# Tuning a nanobody against a DUF296 domain-containing protein

The starting design is a nanobody of 115 residues that lies across strands, loops and a helix of its target, a DUF296 domain-containing protein from an Acidobacteriota bacterium. All structures and binding outcomes here are computed, and none has been measured.

Target sequence: MKSQTFPQHRDHLLVLNPNDEFFACLTEFAKKTGIEGARFAAIGAFESSTVAYWNRETRQYENMEVSEQVEVASLSGSIGRSGDDVKIHAHAVLDRRYGSAIGGHLVRGVVYPTLEIFVVDYGTRLTRRMDDKTGLWLLDL

Starting binder sequence: QVQLQESGGGLVQAGGSLRLSCAASGSVTSNAIWTWYRQAPGKQREWVATMLNDGSTKYASSVEGRFTLSRDNAKNTVYLQMNSLKPEDTAVYYCNLIQNLEYYWGQGTQVTVSS

Folding the sequences together gives this model.
Amino acid sequence: MKSQTFPQHRDHLLVLNPNDEFFACLTEFAKKTGIEGARFAAIGAFESSTVAYWNRETRQYENMEVSEQVEVASLSGSIGRSGDDVKIHAHAVLDRRYGSAIGGHLVRGVVYPTLEIFVVDYGTRLTRRMDDKTGLWLLDL
Amino acid sequence: QVQLQESGGGLVQAGGSLRLSCAASGSVTSNAIWTWYRQAPGKQREWVATMLNDGSTKYASSVEGRFTLSRDNAKNTVYLQMNSLKPEDTAVYYCNLIQNLEYYWGQGTQVTVSS
């Protein structure tokens, strides 16, 4: 187990508009605001999205395309850095029209009509480092 | 590990066409997703079009019917054919590649559509 304590934080709210893309917008916000370590949660809707499952045997993500409008029932994750690069790690549960849900690691999400993103900015860098054993960008505490 | 280079931008009159290219150097995986974004001066970067890893395409409503994505897997290159261009299409166009949850961006290519 590894841990880190944050003595203080700032809260931000982002509201995404139709045709905004989740990762592009959150990355741009993190760069402009100087966020180096944060957590977030979001609710809203996507018109088009992709989630993924990590297959450790192939060491690849298996994409699952969601080509229909969905409700974003759950979307949470963290913002960290690798050098100057913003690294966003997000998982989502997406509700389809007829009540079924699909979830996994969020790969992309195009918003319609809105997405509300609540960000807790720790004011401290969360470093992500490539782990050679897994090939994944893991938090380095 | 992957670098993207956009090309094909330029100045064109309204109603004209341009074809943008985005070439990847390095290893492109079979689960790669290619996306074009654009950013007009003073505005946020907006989604334009996505090619999913199965080859299917999605377009923003503002460009659907006018823009077409295609790809050449042998060259690790995607193309954005832009027809019936409008002054509102004036922007820097950015290529994005997503593979194994790594996000790669090109430096952009300027498209200017004069009225």

Numbering runs sequentially along each chain and follows no antibody scheme.

The binder uses all three complementarity-determining regions (CDRs). CDR3 covers target Phe23, Tyr61, His105, Val107 and Trp137. CDR1 meets target Thr50, Tyr61 and Asn63, while CDR2 rests on target Glu65, Ser67 and Arg108. The framework also takes part, through binder Tyr37, Trp47 and Trp105. This design is the first running best, and each trial modifies whichever design leads at the time.

## Trial 1: S30I+N100Y+L101I

Binder Ser30 in CDR1 grazes target Gln60. In CDR3, Asn100 lies against target Tyr61 and hydrogen-bonds to its backbone, while Leu101 contacts target Tyr61, His105 and Val107.

In simulations of the complex, the variant binds far less favorably than the running best. It has no reliable placement, and the loss cannot be assigned to any one substitution.

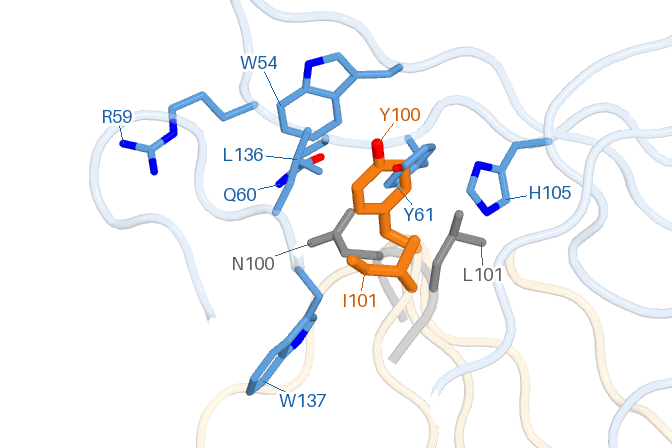
L101I and N100Y are overlaid on the earlier pose near target Gln60, Tyr61 and His105, with old side chains gray, new ones orange and target residues blue. Only one of the repeated predictions is pictured each time, with dashes for its possible hydrogen bonds; a bond that most other predictions lack is treated as absent in the text.

## Trial 2: N100V+E102I+Y103W

In CDR3, Asn100 bonds to the backbone of target Tyr61, and Glu102 hydrogen-bonds to target Trp137. Binder Tyr103 rests on target Phe23 and bonds to the backbone of target Val107.

Once these substitutions are in the sequence, predicted affinity is much lower, and the pose becomes uncertain. Valine and isoleucine cannot form side-chain hydrogen bonds, which may contribute, as may the bulk of tryptophan.

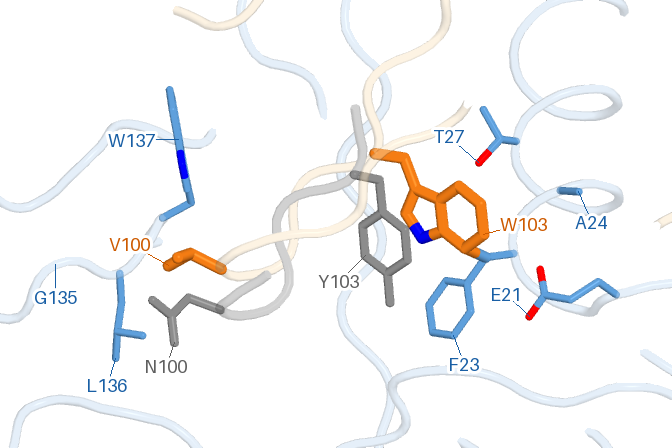
Y103W and N100V are shown with target Phe23, Ala24 and Trp137.

## Trial 3: L52Y

Binder Leu52 in CDR2 sits against target Glu65.

After L52Y, the binder is expected to hold the target more loosely than the running best does. No dependable pose emerges, so crowding by the larger ring is only a possible explanation.

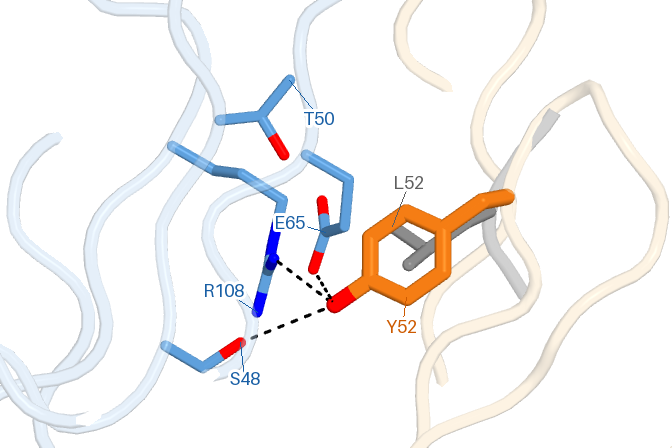
L52Y is shown with target Thr50, Glu65 and Arg108.

## Trial 4: N53S+Y103I

Binder Asn53 in CDR2 brushes target Asn63 and Glu65, and binder Tyr103 spans target Phe23 and Val107.

For this pair, the model expects binding to hold, and the starting design stays. Binder Ser53 remains peripheral, while Ile103 keeps the contact with target Phe23 but loses the backbone hydrogen bond. That bond seems dispensable here, unless N53S compensates.

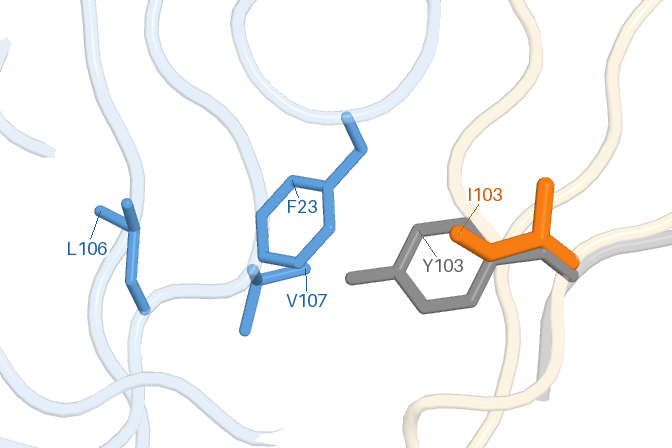
Y103I is shown with target Phe23, Leu106 and Val107.

## Trial 5: Y103R

Arginine replaces binder Tyr103, the ring that touches target Phe23 and bonds to the backbone of target Val107.

In predicted binding, Y103R outperforms the running best and is carried forward. Arg103 keeps both interactions, so the contacts alone do not explain the gain. Its guanidinium group may be a better partner for the backbone than a hydroxyl is.

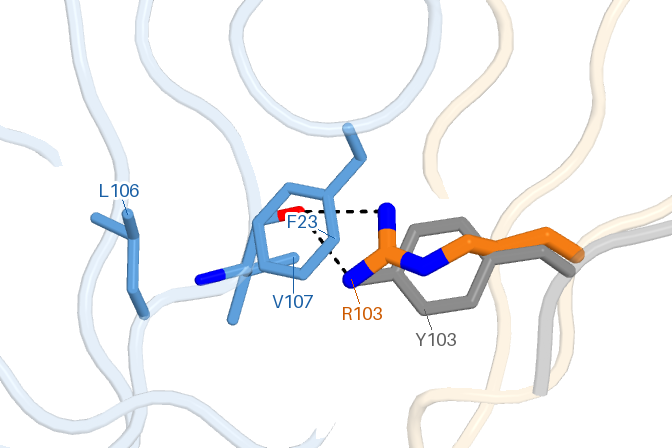
Y103R is shown with target Phe23, Leu106 and Val107.

## Trial 6: R103K

Lysine preserves the positive charge of binder Arg103, which engages target Phe23 and Val107.

For the R103K variant, computed affinity declines. Lys103 still meets target Phe23 but makes no bond to target Val107. Charge alone appears insufficient, and arginine's advantage probably lies in its reach and its flat, hydrogen-bonding tip.

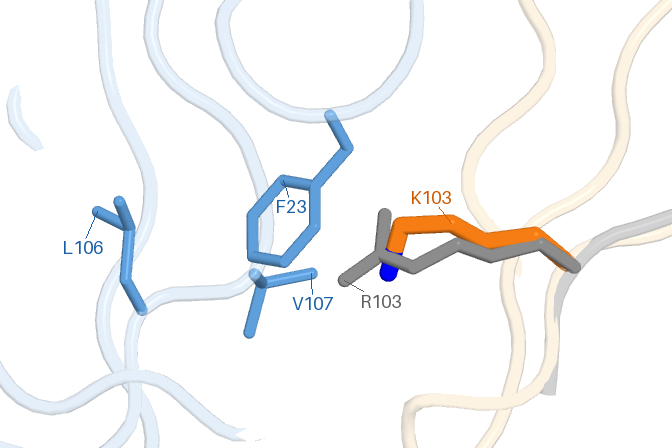
R103K is shown with target Phe23, Leu106 and Val107.

## Trial 7: N31T+L101Y+R103P

Binder Asn31 in CDR1 bonds to the backbone of target Tyr61 and, through its own backbone, to target Asn63. Binder Leu101 and Arg103 together cover target Phe23, Tyr61, His105 and Val107.

In simulations, this variant binds far less favorably than the running best and finds no settled position. Proline may distort CDR3, although the other substitutions could matter as much.

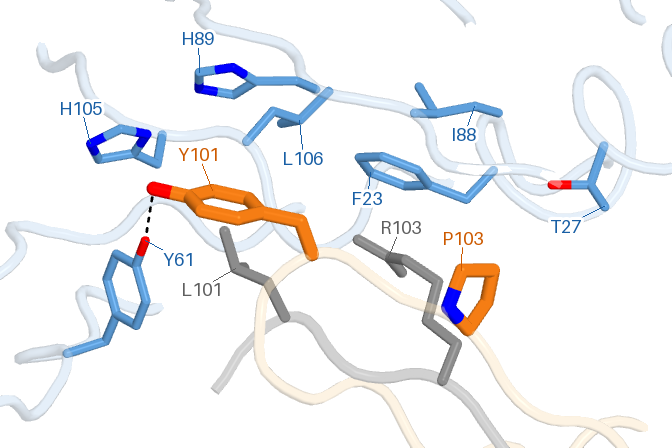
L101Y and R103P are shown with target Phe23, Tyr61 and His105.

## Trial 8: R103G

Glycine removes the side chain with which binder Arg103 reaches target Phe23 and Val107.

With R103G in the sequence, expected affinity is much lower, and the complex cannot be modelled with confidence. Lost packing against target Phe23 and a more flexible loop are both plausible causes.

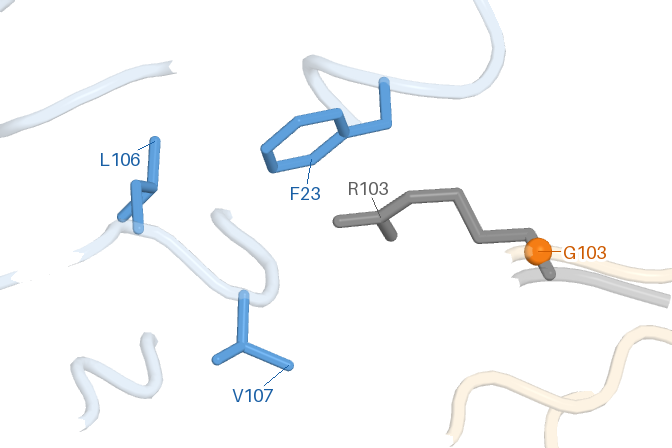
R103G is shown with target Phe23, Leu106 and Val107.

## Trial 9: L52V+L101T

Two binder leucines shrink: Leu52 beside target Glu65, and Leu101 against target Tyr61, His105 and Val107.

After L52V+L101T, the binder is predicted to grip the target more tightly, and it becomes the running best. Val52 still contacts target Glu65, whereas Thr101 only skims target Tyr61 and Trp137. Binder Lys58 gains contact with target Ser48 and hydrogen bonds to the backbones of target Glu47 and Ser67. CDR2 may therefore seat better, but neither substitution can be credited alone.

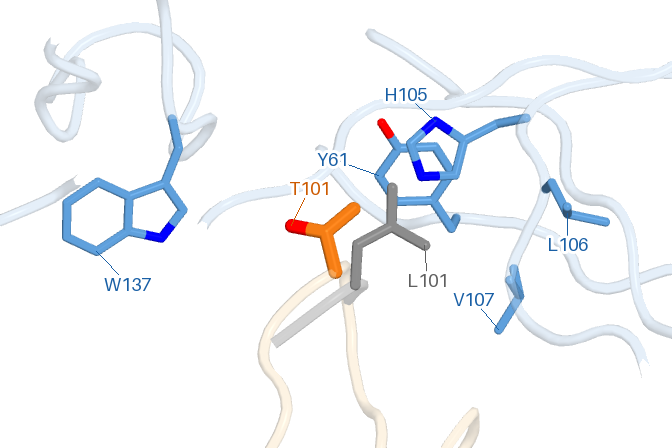
L101T is shown with target Tyr61, His105, Val107 and Trp137.

## Trial 10: T29F

Binder Thr29 in CDR1 has no lasting contact with the target.

For T29F, the model expects binding to hold, and the substitution is not kept. Phe29 also fails to engage the target, which probably explains why the ring adds nothing.

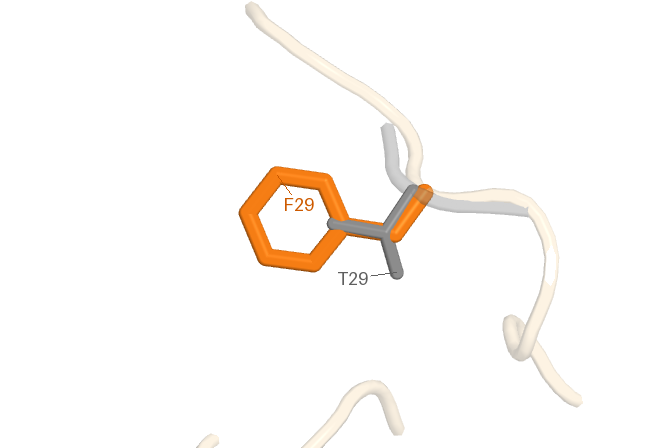
T29F is shown with no target residue near enough to draw.

## Trial 11: T29F+V52L+N100Q

Binder Thr29 lies off the interface, and Val52 touches target Glu65. Binder Asn100 now rests on target Gln60, hydrogen-bonding to it and to the backbone of target Tyr61.

By prediction, this set underperforms the running best. Phe29 and Leu52 leave their local contacts unchanged, but Gln100 loses the bond to target Gln60. Binder Lys58 loses its bond to target Glu47, while binder Tyr37 gains contact with target Ala24. The lost bonds may outweigh the added packing.

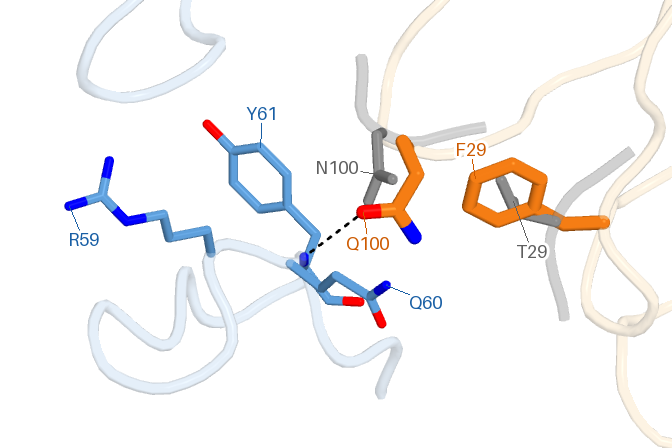
N100Q and T29F are shown with target Arg59, Gln60 and Tyr61.

## Trial 12: I98L

Binder Ile98 in CDR3, which presses against target Val107, becomes its isomer leucine.

For the I98L variant, modelled affinity declines sharply, and no trustworthy pose remains. Since size and hydrophobicity hardly change, the site probably depends on isoleucine's shape, which branches close to the backbone.

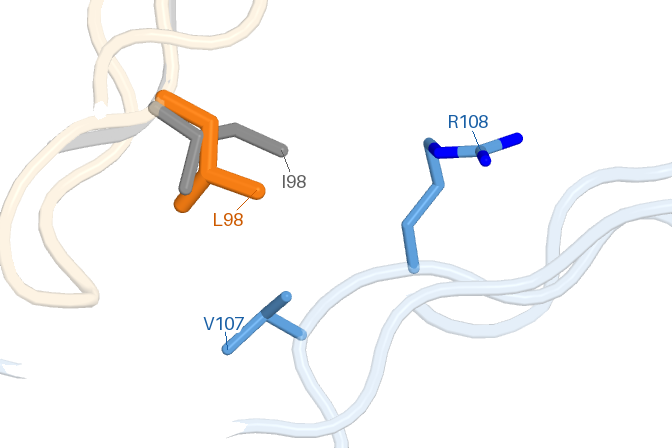
I98L is shown with target Val107 and Arg108.

## Trial 13: N31M+I98A+N100K

Binder Asn31 and Asn100 both bond to the backbone of target Tyr61, and binder Ile98 contacts target Val107.

In simulations, the variant binds far less favorably than the running best, with no clear placement. Replacing both amides while trimming a hydrophobic contact may remove several anchors at once.

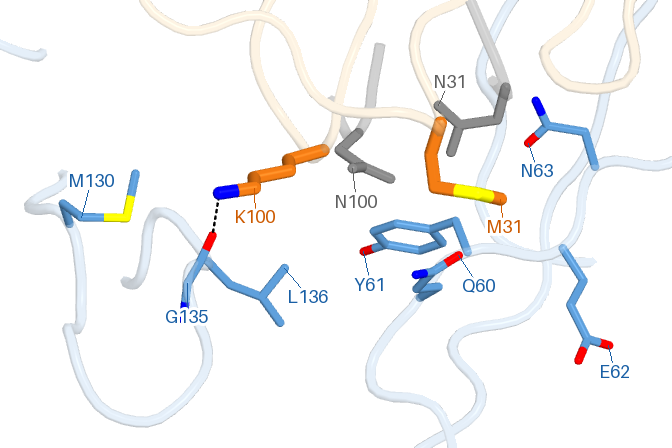
N31M and N100K are shown with target Gln60, Tyr61 and Asn63.

## Trial 14: I98R

A long, charged side chain replaces binder Ile98 next to target Val107.

Once I98R is in the sequence, computed affinity is much lower, and the pose is unreliable. A charge is likely to be costly against valine, although the leucine result suggests that shape matters too.

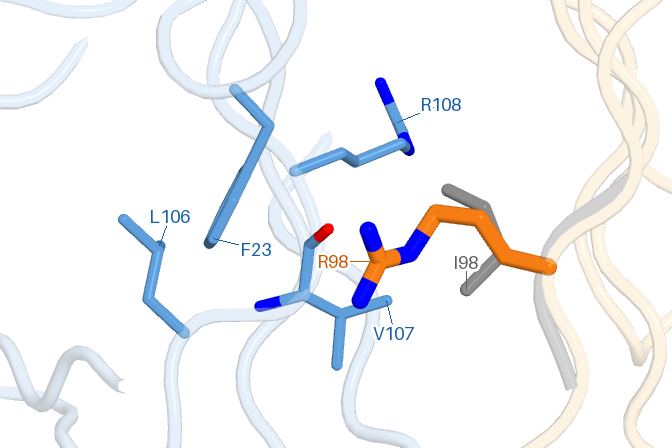
I98R is overlaid on the earlier pose near target Phe23, Val107 and Arg108.

## Trial 15: T29F+N53S+T101D

Binder Thr29 and Asn53 make no persistent target contact in the running best, and Thr101 lightly touches target Tyr61 and Trp137.

After these substitutions, the binder is expected to hold on more tightly, and all three are carried forward. Asp101 lies against target Tyr61 and hydrogen-bonds to target His105. Binder Phe29 stays clear, Ser53 grazes target Glu65, and binder Ile33 gains contact with target Arg108. A carboxylate suits a histidine partner, making that bond a plausible cause, but this trial does not isolate it.

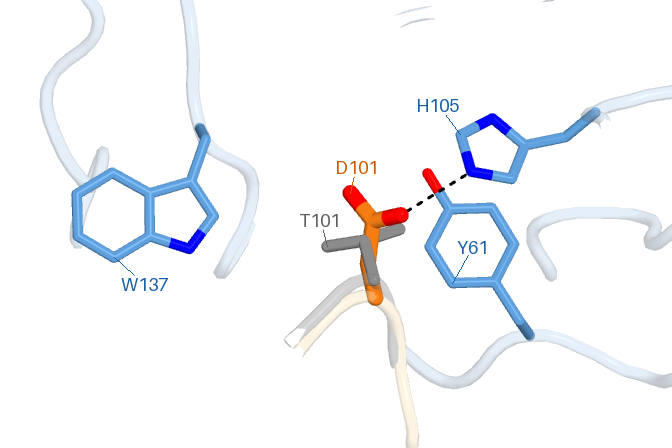
T101D is shown with target Tyr61, His105 and Trp137.

## Trial 16: V52L+N100Q

Binder Val52 meets target Glu65, while Asn100 rests on target Gln60 and bonds to the backbone of target Tyr61.

For this pair, the model expects binding to hold, so the running best is unchanged. Both new residues retain those contacts, and Gln100 adds packing against target Tyr61. Binder Ser53 gains contact with target Asn63 and bonds to target Glu65. However, binder Asn31 and Lys58 lose their bonds to target Tyr61 and Glu47, respectively, and binder Ile98 leaves target Val107. Gains and losses appear to cancel.

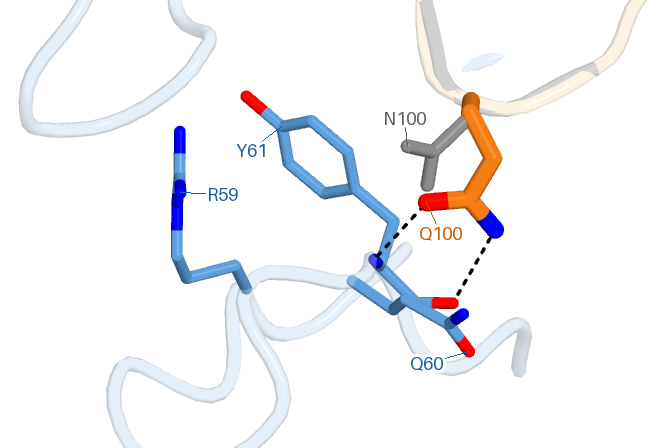
N100Q is shown with target Arg59, Gln60 and Tyr61.

## Trial 17: D101L

Binder Asp101, which contacts target Tyr61 and bonds to target His105, reverts to leucine.

In predicted binding, D101L underperforms the running best. Leu101 touches target Tyr61, His105 and Val107 but cannot make the hydrogen bond. This single substitution suggests that a polar partner for the histidine is worth more than broader hydrophobic contact.

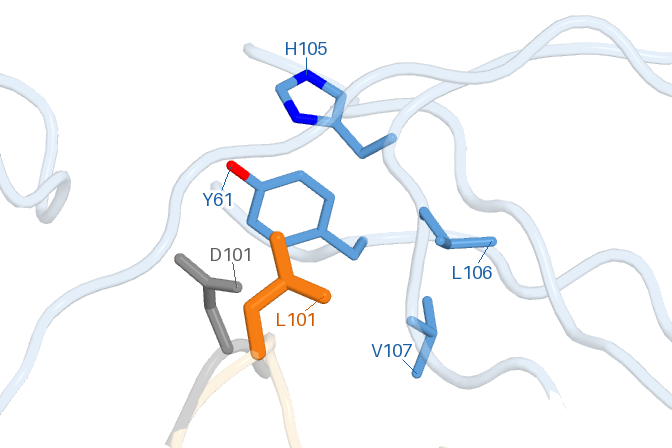
D101L is shown with target Tyr61, His105 and Val107.

## The resulting design and the target's preferences

The overall best design comes from trial 15. It carries T29F+L52V+N53S+L101D+Y103R relative to the start and is predicted to bind far better, with a confidently modelled interface.

Final binder sequence: QVQLQESGGGLVQAGGSLRLSCAASGSVFSNAIWTWYRQAPGKQREWVATMVSDGSTKYASSVEGRFTLSRDNAKNTVYLQMNSLKPEDTAVYYCNLIQNDERYWGQGTQVTVSS

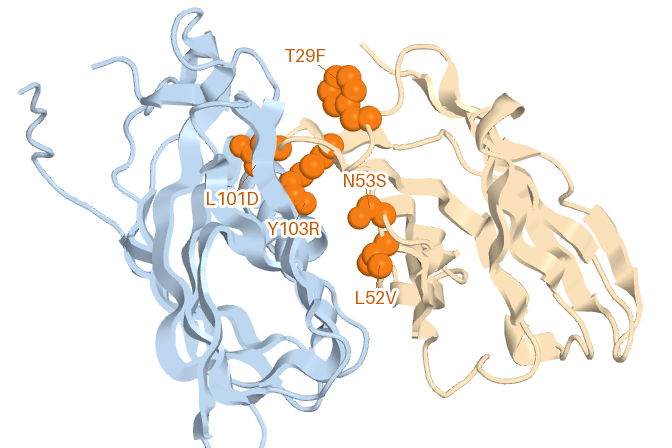
The final complex shows the target in pale blue and the binder in pale orange, with side chains that differ from the start as orange spheres.

In CDR3, the predictions favor isoleucine at 98 against target Val107, aspartate at 101 facing target His105, and arginine at 103 bridging target Phe23 and the Val107 backbone. The best design also keeps binder Asn31 and Asn100 bonded to the backbone of target Tyr61, while binder Glu102 forms a salt bridge with target Lys87 and a hydrogen bond with target Trp137. These last three binder residues change only in combinations, so their individual importance is less certain.

In CDR2, the predictions favor a modest aliphatic residue at 52, with binder Lys58 reaching the backbones of target Glu47 and Ser67. Framework Tyr37, Trp47 and Trp105 supply further contacts that remain untested, and binder position 29 appears to matter little.

The predictions disfavor tyrosine at 52, leucine or arginine at 98, and lysine or glycine in place of Arg103. Overall, they favor closely fitting side chains and well-placed hydrogen bonds over added hydrophobic bulk.